Mutating a two-helix minibinder against a Bacillota ATP-binding protein

The target, an ATP-binding protein from Bacillota, or possibly one domain of it: MQRGDIILDILEVIKNGESNTVEFKSWIKTPHFKEMIDLLVKEAVGFANTKGGRIFAGVEDNGEITGCNSFDTQNIIESIYDKTIPKLFTEIEIVQIQDKTILQITVEKSPNKISTSKGISYKRLGKNTKPDYPVEYSSNRIDGFKGDYSSKVIEPSIKKM

The starting design, a 63-residue minibinder: MTKKERVLKMLREADDKEDALMAELYAKRRAGKIDEAEEKRYWTLIERQLNVMDALAIVLREI

The two are predicted to dock like this:
Amino acid sequence: MQRGDIILDILEVIKNGESNTVEFKSWIKTPHFKEMIDLLVKEAVGFANTKGGRIFAGVEDNGEITGCNSFDTQNIIESIYDKTIPKLFTEIEIVQIQDKTILQITVEKSPNKISTSKGISYKRLGKNTKPDYPVEYSSNRIDGFKGDYSSKVIEPSIKKM
Amino acid sequence: MTKKERVLKMLREADDKEDALMAELYAKRRAGKIDEAEEKRYWTLIERQLNVMDALAIVLREI
């Protein structure tokens, strides 16, 4: 795809908004690399566990392109790799649009279930990334997730069969 | 230091204190070597981490 064709495709994707395969992340509202990396790891895990997708850093929730500055794409790739189990490789393309620089972070669907290095897994549900409960949670878990969970405890009567 | 930066610093410090412990407990869990008290502590930390991530998203968007 020619450079101009890539930009037109990205503008159309941004115009269509966040989705099951597209996430926007504001760079200008995230003053420290740690916070940005924590958010990117969450989104990357969610995409890897679902259908894959793209994260556009430097784009606001409403689609406004505000751009990125002082970034190191290799450091981002390595940080995501280091904070995932199994290790998740991502690709980053630097894109110039409307006198702004944005980062297109591409995440392929993983054949293996991915978690963070802390054991938290995520999945896309609509345009949101939510905790994915392949790991059973105790009754004390905080339900910040409104979806149905399939990891509920199995009724005791099954064990006798 | 701005209000936003102060809150982010507080969230970062809370998260940093527990990162190594969560990783250690998760490794024990993966190896099948986690005891009942450690399992309960691990799930408490999971809940805490999910709350930190939610708070982070709110702070970065709203403040």

The binder lays two helices across the site. On one side is a target helix carrying K34, E35, D38, L39 and K42. On the other is a target loop running from S115 to I120, with I85, P131 and Y137 nearby. All structures and changes in binding here come from computer prediction, with no lab measurement behind them. Each variant is built on the running best, initially the starting design, and compared with it.

1. What does D16L+Y26M do? Predicted binding is much weaker. In the first helix, D16 forms a salt bridge with the target's K34, while Y26 rests against target residues I85, K118 and G119 and hydrogen-bonds to S115. The replacements offer neither the charge nor the hydroxyl, but the variant cannot be placed reliably, and either mutation could be responsible.

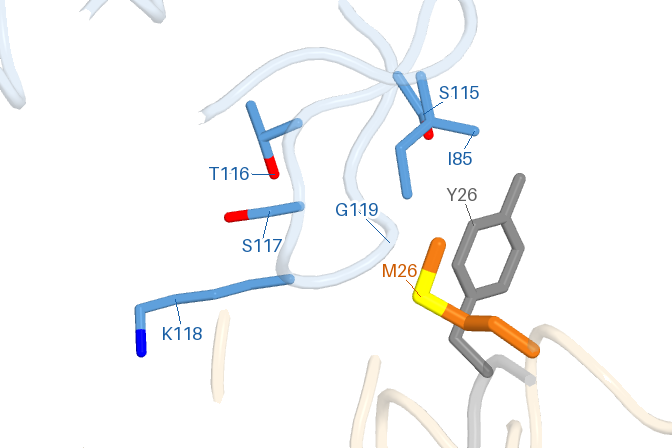
Y26M beside the target's I85 and S115 to G119, with the old side chain gray, the new one orange and target residues blue. The close-ups each come from a single predicted structure, whose polar contacts are dashed; only those that persist from model to model count as bonds in the text.

2. How does Y26R fare alone? Computed binding drops sharply, and no trustworthy pose emerges. Arginine can donate hydrogen bonds, but it replaces a flat ring with a flexible, positive side chain near the target's K118. The loop probably favors tyrosine's combination of ring and hydroxyl.

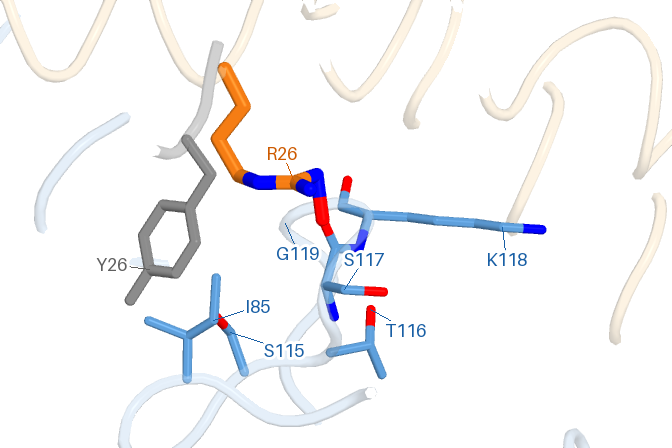
Y26R with the target's I85 and the S115 to G119 loop.

3. What about Y26T+R30L? The predicted effect is negative. Threonine keeps a hydroxyl but is probably too short to reach the target's S115 as tyrosine does. R30, a turn along the helix, only grazes the target's I85. With the pose uncertain, the two effects cannot be separated.

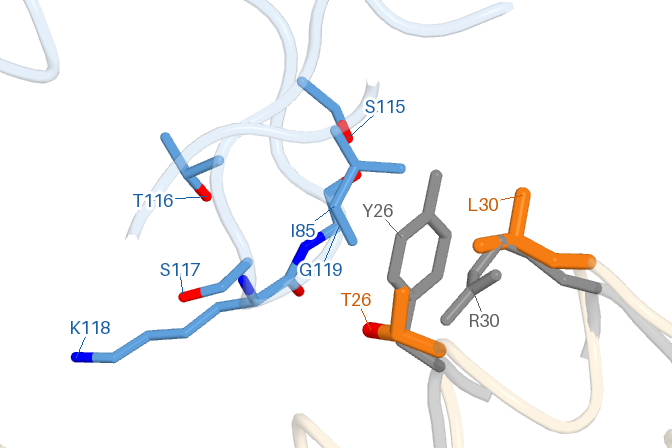
Y26T+R30L near the target's I85 and S115 to G119.

4. What happens in the second helix with W43V+L56N? This variant is predicted to bind worse. W43 lies against the target's Y137, and L56 against its E35 and L39. Shrinking one and making the other polar plausibly sacrifices nonpolar contact, though there is no dependable pose to confirm it.

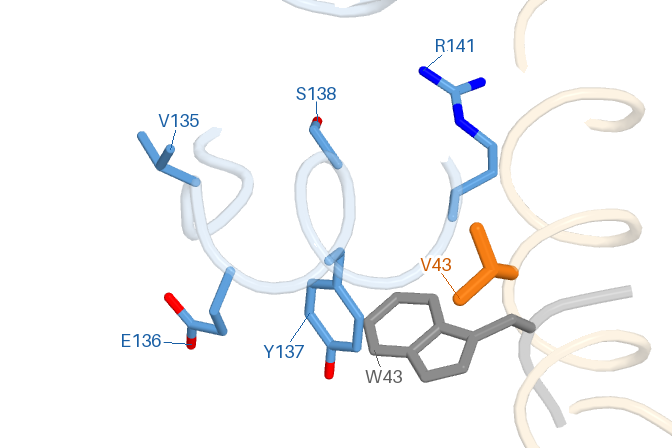
W43V with the target's V135 to S138 and R141.

5. Where does D19H+I46V lead? The pair is predicted to be strongly deleterious. D19 makes a salt bridge with the target's K118, and I46 touches its I120. Histidine removes the negative charge and valine trims a carbon. Either could matter, and the variant's placement is too uncertain to tell.

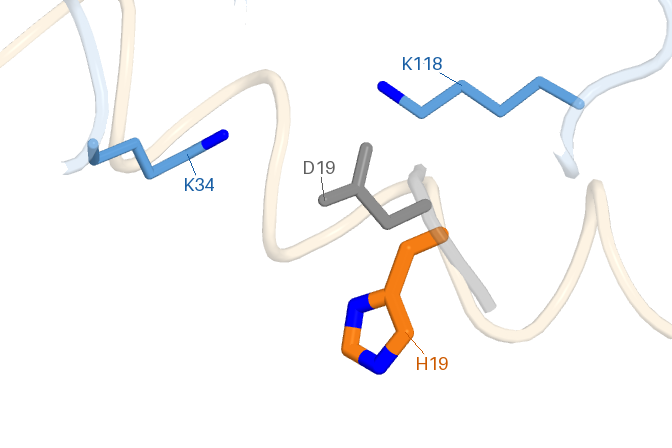
D19H near the target's K34 and K118, with the variant laid onto the earlier design's pose.

6. How does Y42W compare? It is predicted to be neutral. Like tyrosine, tryptophan hydrogen-bonds to the backbone of the target's K118, and it also leans on G119. The binder's R29 picks up contact with the target's E136. Either aromatic donor seems to serve here, and the running best keeps Y42.

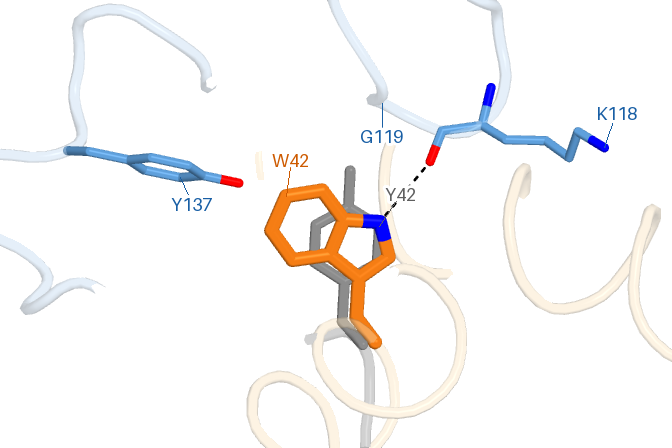
Y42W with the target's K118, G119 and Y137.

7. What does K40V change? Computed binding goes down. Neither side chain at this second-helix position touches the target consistently, so contacts don't explain the result. Valine's poor fit to helices is one possibility.

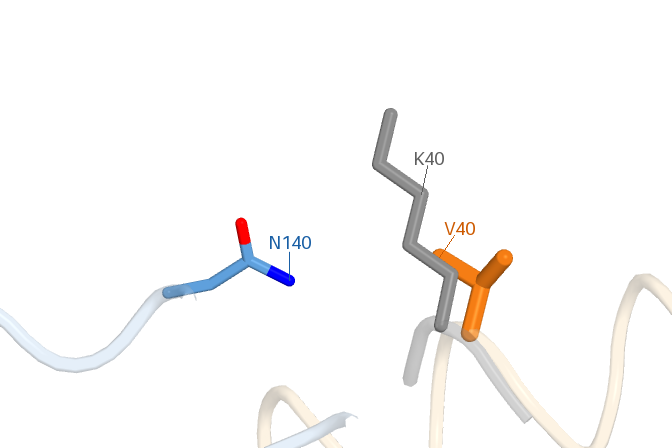
K40V and the target's N140.

8. What comes of Y26T+R61W? The variant is predicted to bind far worse and has no reliable pose. R61, near the binder's end, only brushes the target's K29 and D61. Tryptophan's share is unknown, but every variant so far that gives up Y26 and its loop contacts has fared poorly.

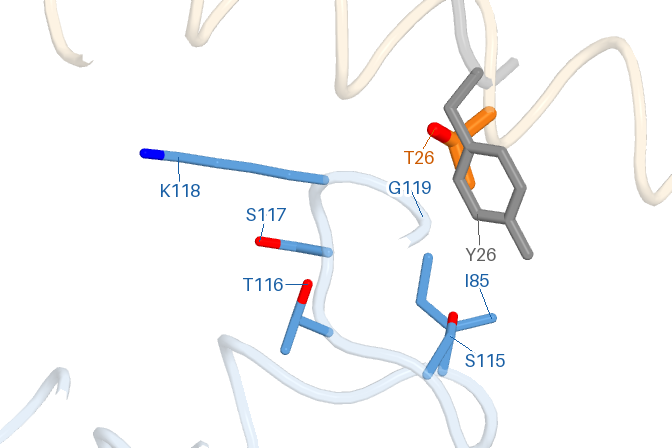
Y26T with the target's I85 and S115 to G119.

9. And K40E+Y42T? Predicted binding is weaker, with the binder's placement in doubt. Threonine probably cannot reach the target's K118 backbone as tyrosine and tryptophan do. The charge reversal at position 40 may contribute too, since K40V was unfavorable without any lasting contact there.

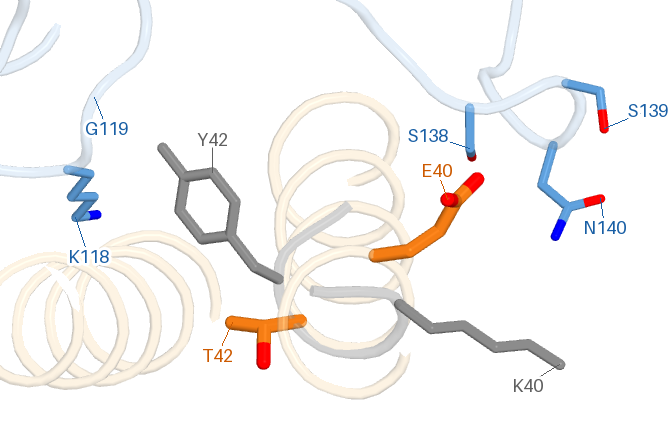
K40E+Y42T near the target's K118, G119 and S138 to N140, with the variant laid onto the earlier design's pose.

10. What is the effect of Q49E? Computed binding stays about level. In the middle of the second helix, glutamine's hydrogen bond to the target's K118 becomes a salt bridge, and contact with I120 survives. The pose shifts, and the binder's D16 and D19 gain contacts with the target's K34. These add up to no clear advantage, so the starting design remains the running best.

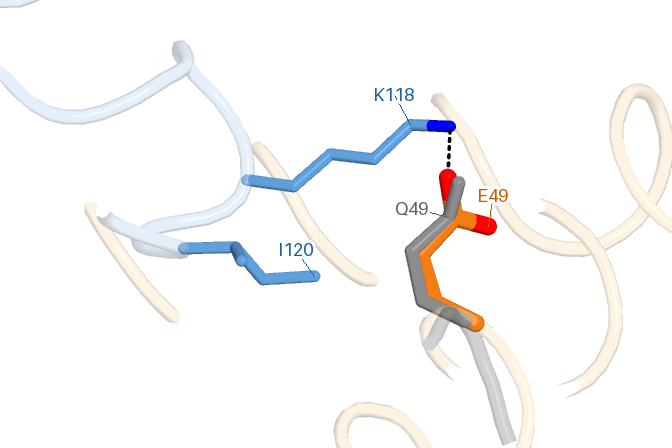
Q49E with the target's K118 and I120.

11. How does A57E turn out? The predicted effect is positive, and this becomes the running best. Alanine has no persistent target contact, whereas glutamate reaches the target's L39 and forms a salt bridge with K42. That pairing apparently outweighs having the target's negative E43 nearby. As the pose shifts, the binder's D16 settles against the target's K34, and M53 loses touch with L39.

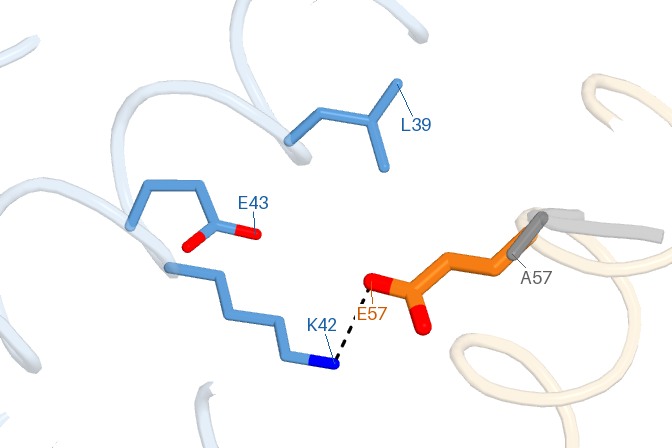
A57E with the target's L39, K42 and E43.

12. What follows from R61K? Predicted binding is essentially unchanged. In the new running best, R61 forms salt bridges with the target's E23 and D61, close to its positive K25. Lysine keeps the D61 bridge in a shifted pose, leaving both E23 and K25 behind, perhaps an even trade. Arginine stays.

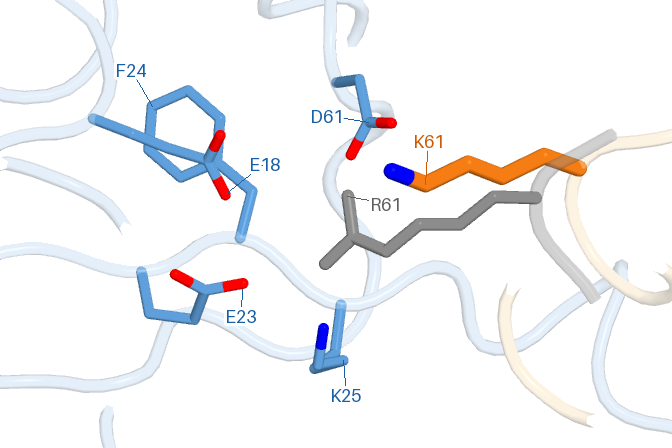
R61K with the target's E18, E23 to K25 and D61.

13. What does V52R do? Computed binding goes up, and the mutation is carried forward alongside A57E. Neither residue at this second-helix position holds a steady contact with the target. The pose moves, bringing the binder's R12 against the target's E35 and parting D16 from K34. The contacts give no clear reason for the gain.

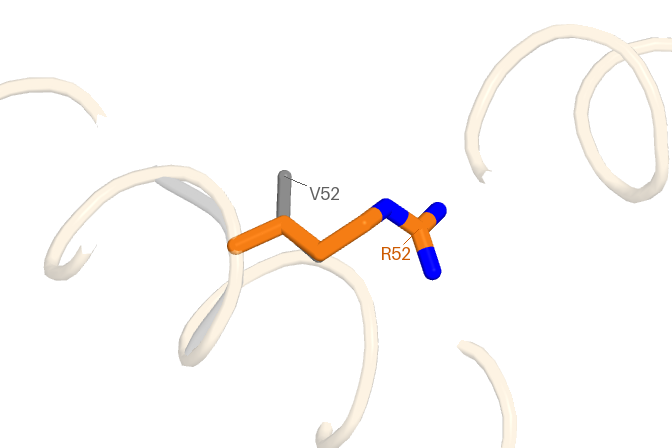
V52R, with no target residue close enough to be drawn.

14. What about D19A+Q49D? The pair is predicted to be beneficial and joins the running best. Position 19 gives up its salt bridge with the target's K118, while D49 makes one in place of glutamine's hydrogen bond and still touches I120. Elsewhere, the binder's R29 hydrogen-bonds to the target's Y137, and D15 packs against the target's K34, although R52 now sits near that same positive charge. K118 may be better served from position 49, but neither mutation is tested alone.

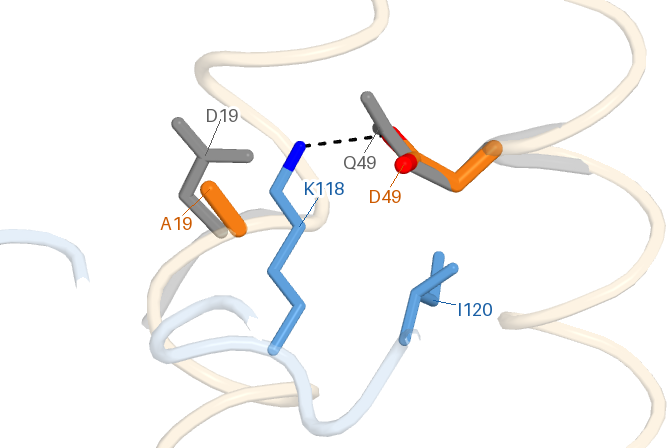
D19A+Q49D with the target's K118 and I120, the old binder laid onto the new pose.

15. How does Y42W+D49E fare? Its predicted effect is strongly negative, and no credible pose is found. Y42 and D49 both engage the target's K118, through its backbone and its charge respectively. Tryptophan and glutamate were each tolerated in the starting design. Two larger side chains may crowd the loop together, or the intervening mutations may have changed what fits.

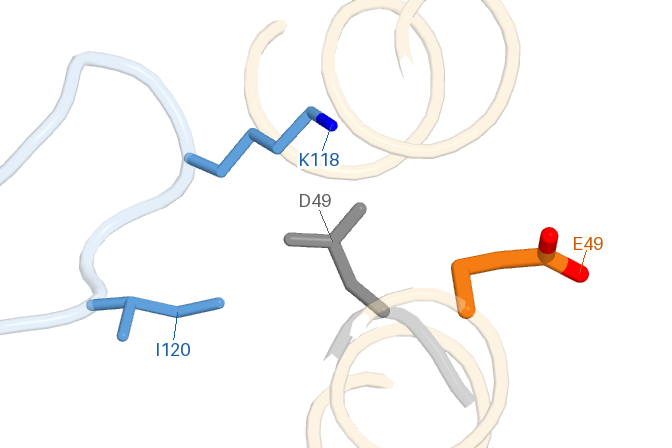
D49E near the target's K118 and I120, with the variant laid onto the earlier design's pose.

16. What happens with L8A+D49L? Predicted binding is far weaker. Leucine at 49 still touches the target's I120 but loses the K118 salt bridge. In the first helix, alanine keeps L8's contact with the target's P31 and adds E35, yet nearby K4 and R12 lose hydrogen bonds to the target's K29 backbone and H32. D15 also stops packing against the target's K34. Both regions suffer, so neither mutation can take all the blame.

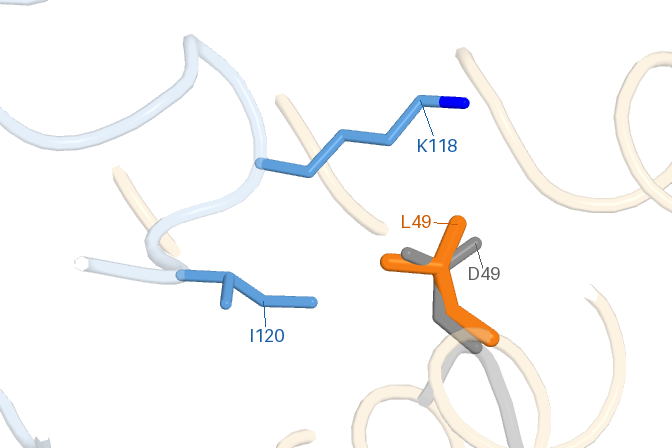
D49L with the target's K118 and I120.

The overall best is variant 14, carrying D19A+Q49D+V52R+A57E. It has a confidently modelled interface and is predicted to bind far better than the starting design.

Its sequence: MTKKERVLKMLREADDKEAALMAELYAKRRAGKIDEAEEKRYWTLIERDLNRMDALEIVLREI

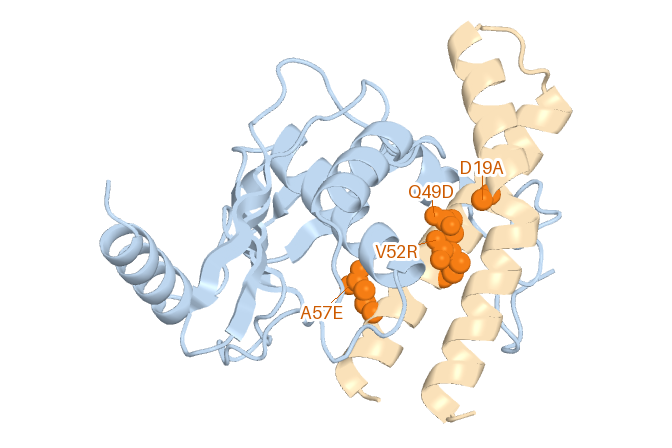
The final complex, with the target pale blue, the binder pale orange and side chains that differ from the start as orange spheres.

What does this target want? The predictions favor a binder that surrounds the target's K118 and its loop: tyrosine at 26, an aromatic hydrogen-bond donor at 42, and a short acid at 49, paired with alanine at 19. Along the target helix, they favor glutamate at 57 facing K42, while the binder's R12 and D15 pair with the target's E35 and K34. Arginine at 52 is also favored. It bridges to the target's D38 in the final model, though that contact is absent when its benefit first appears.

Nonpolar side chains fill out the modelled interface, although none is tested alone. The binder's L8 meets the target's P31, W43 meets Y137, I46 and L50 meet I120, and M53, L56 and L60 line the target helix.

The predictions argue against replacing Y26 or putting valine at 40. They also disfavor the paired changes that shrink Y42 or W43, make position 49 nonpolar, or enlarge 42 and 49 together. A mutation that looks neutral in one design needs checking again in the next.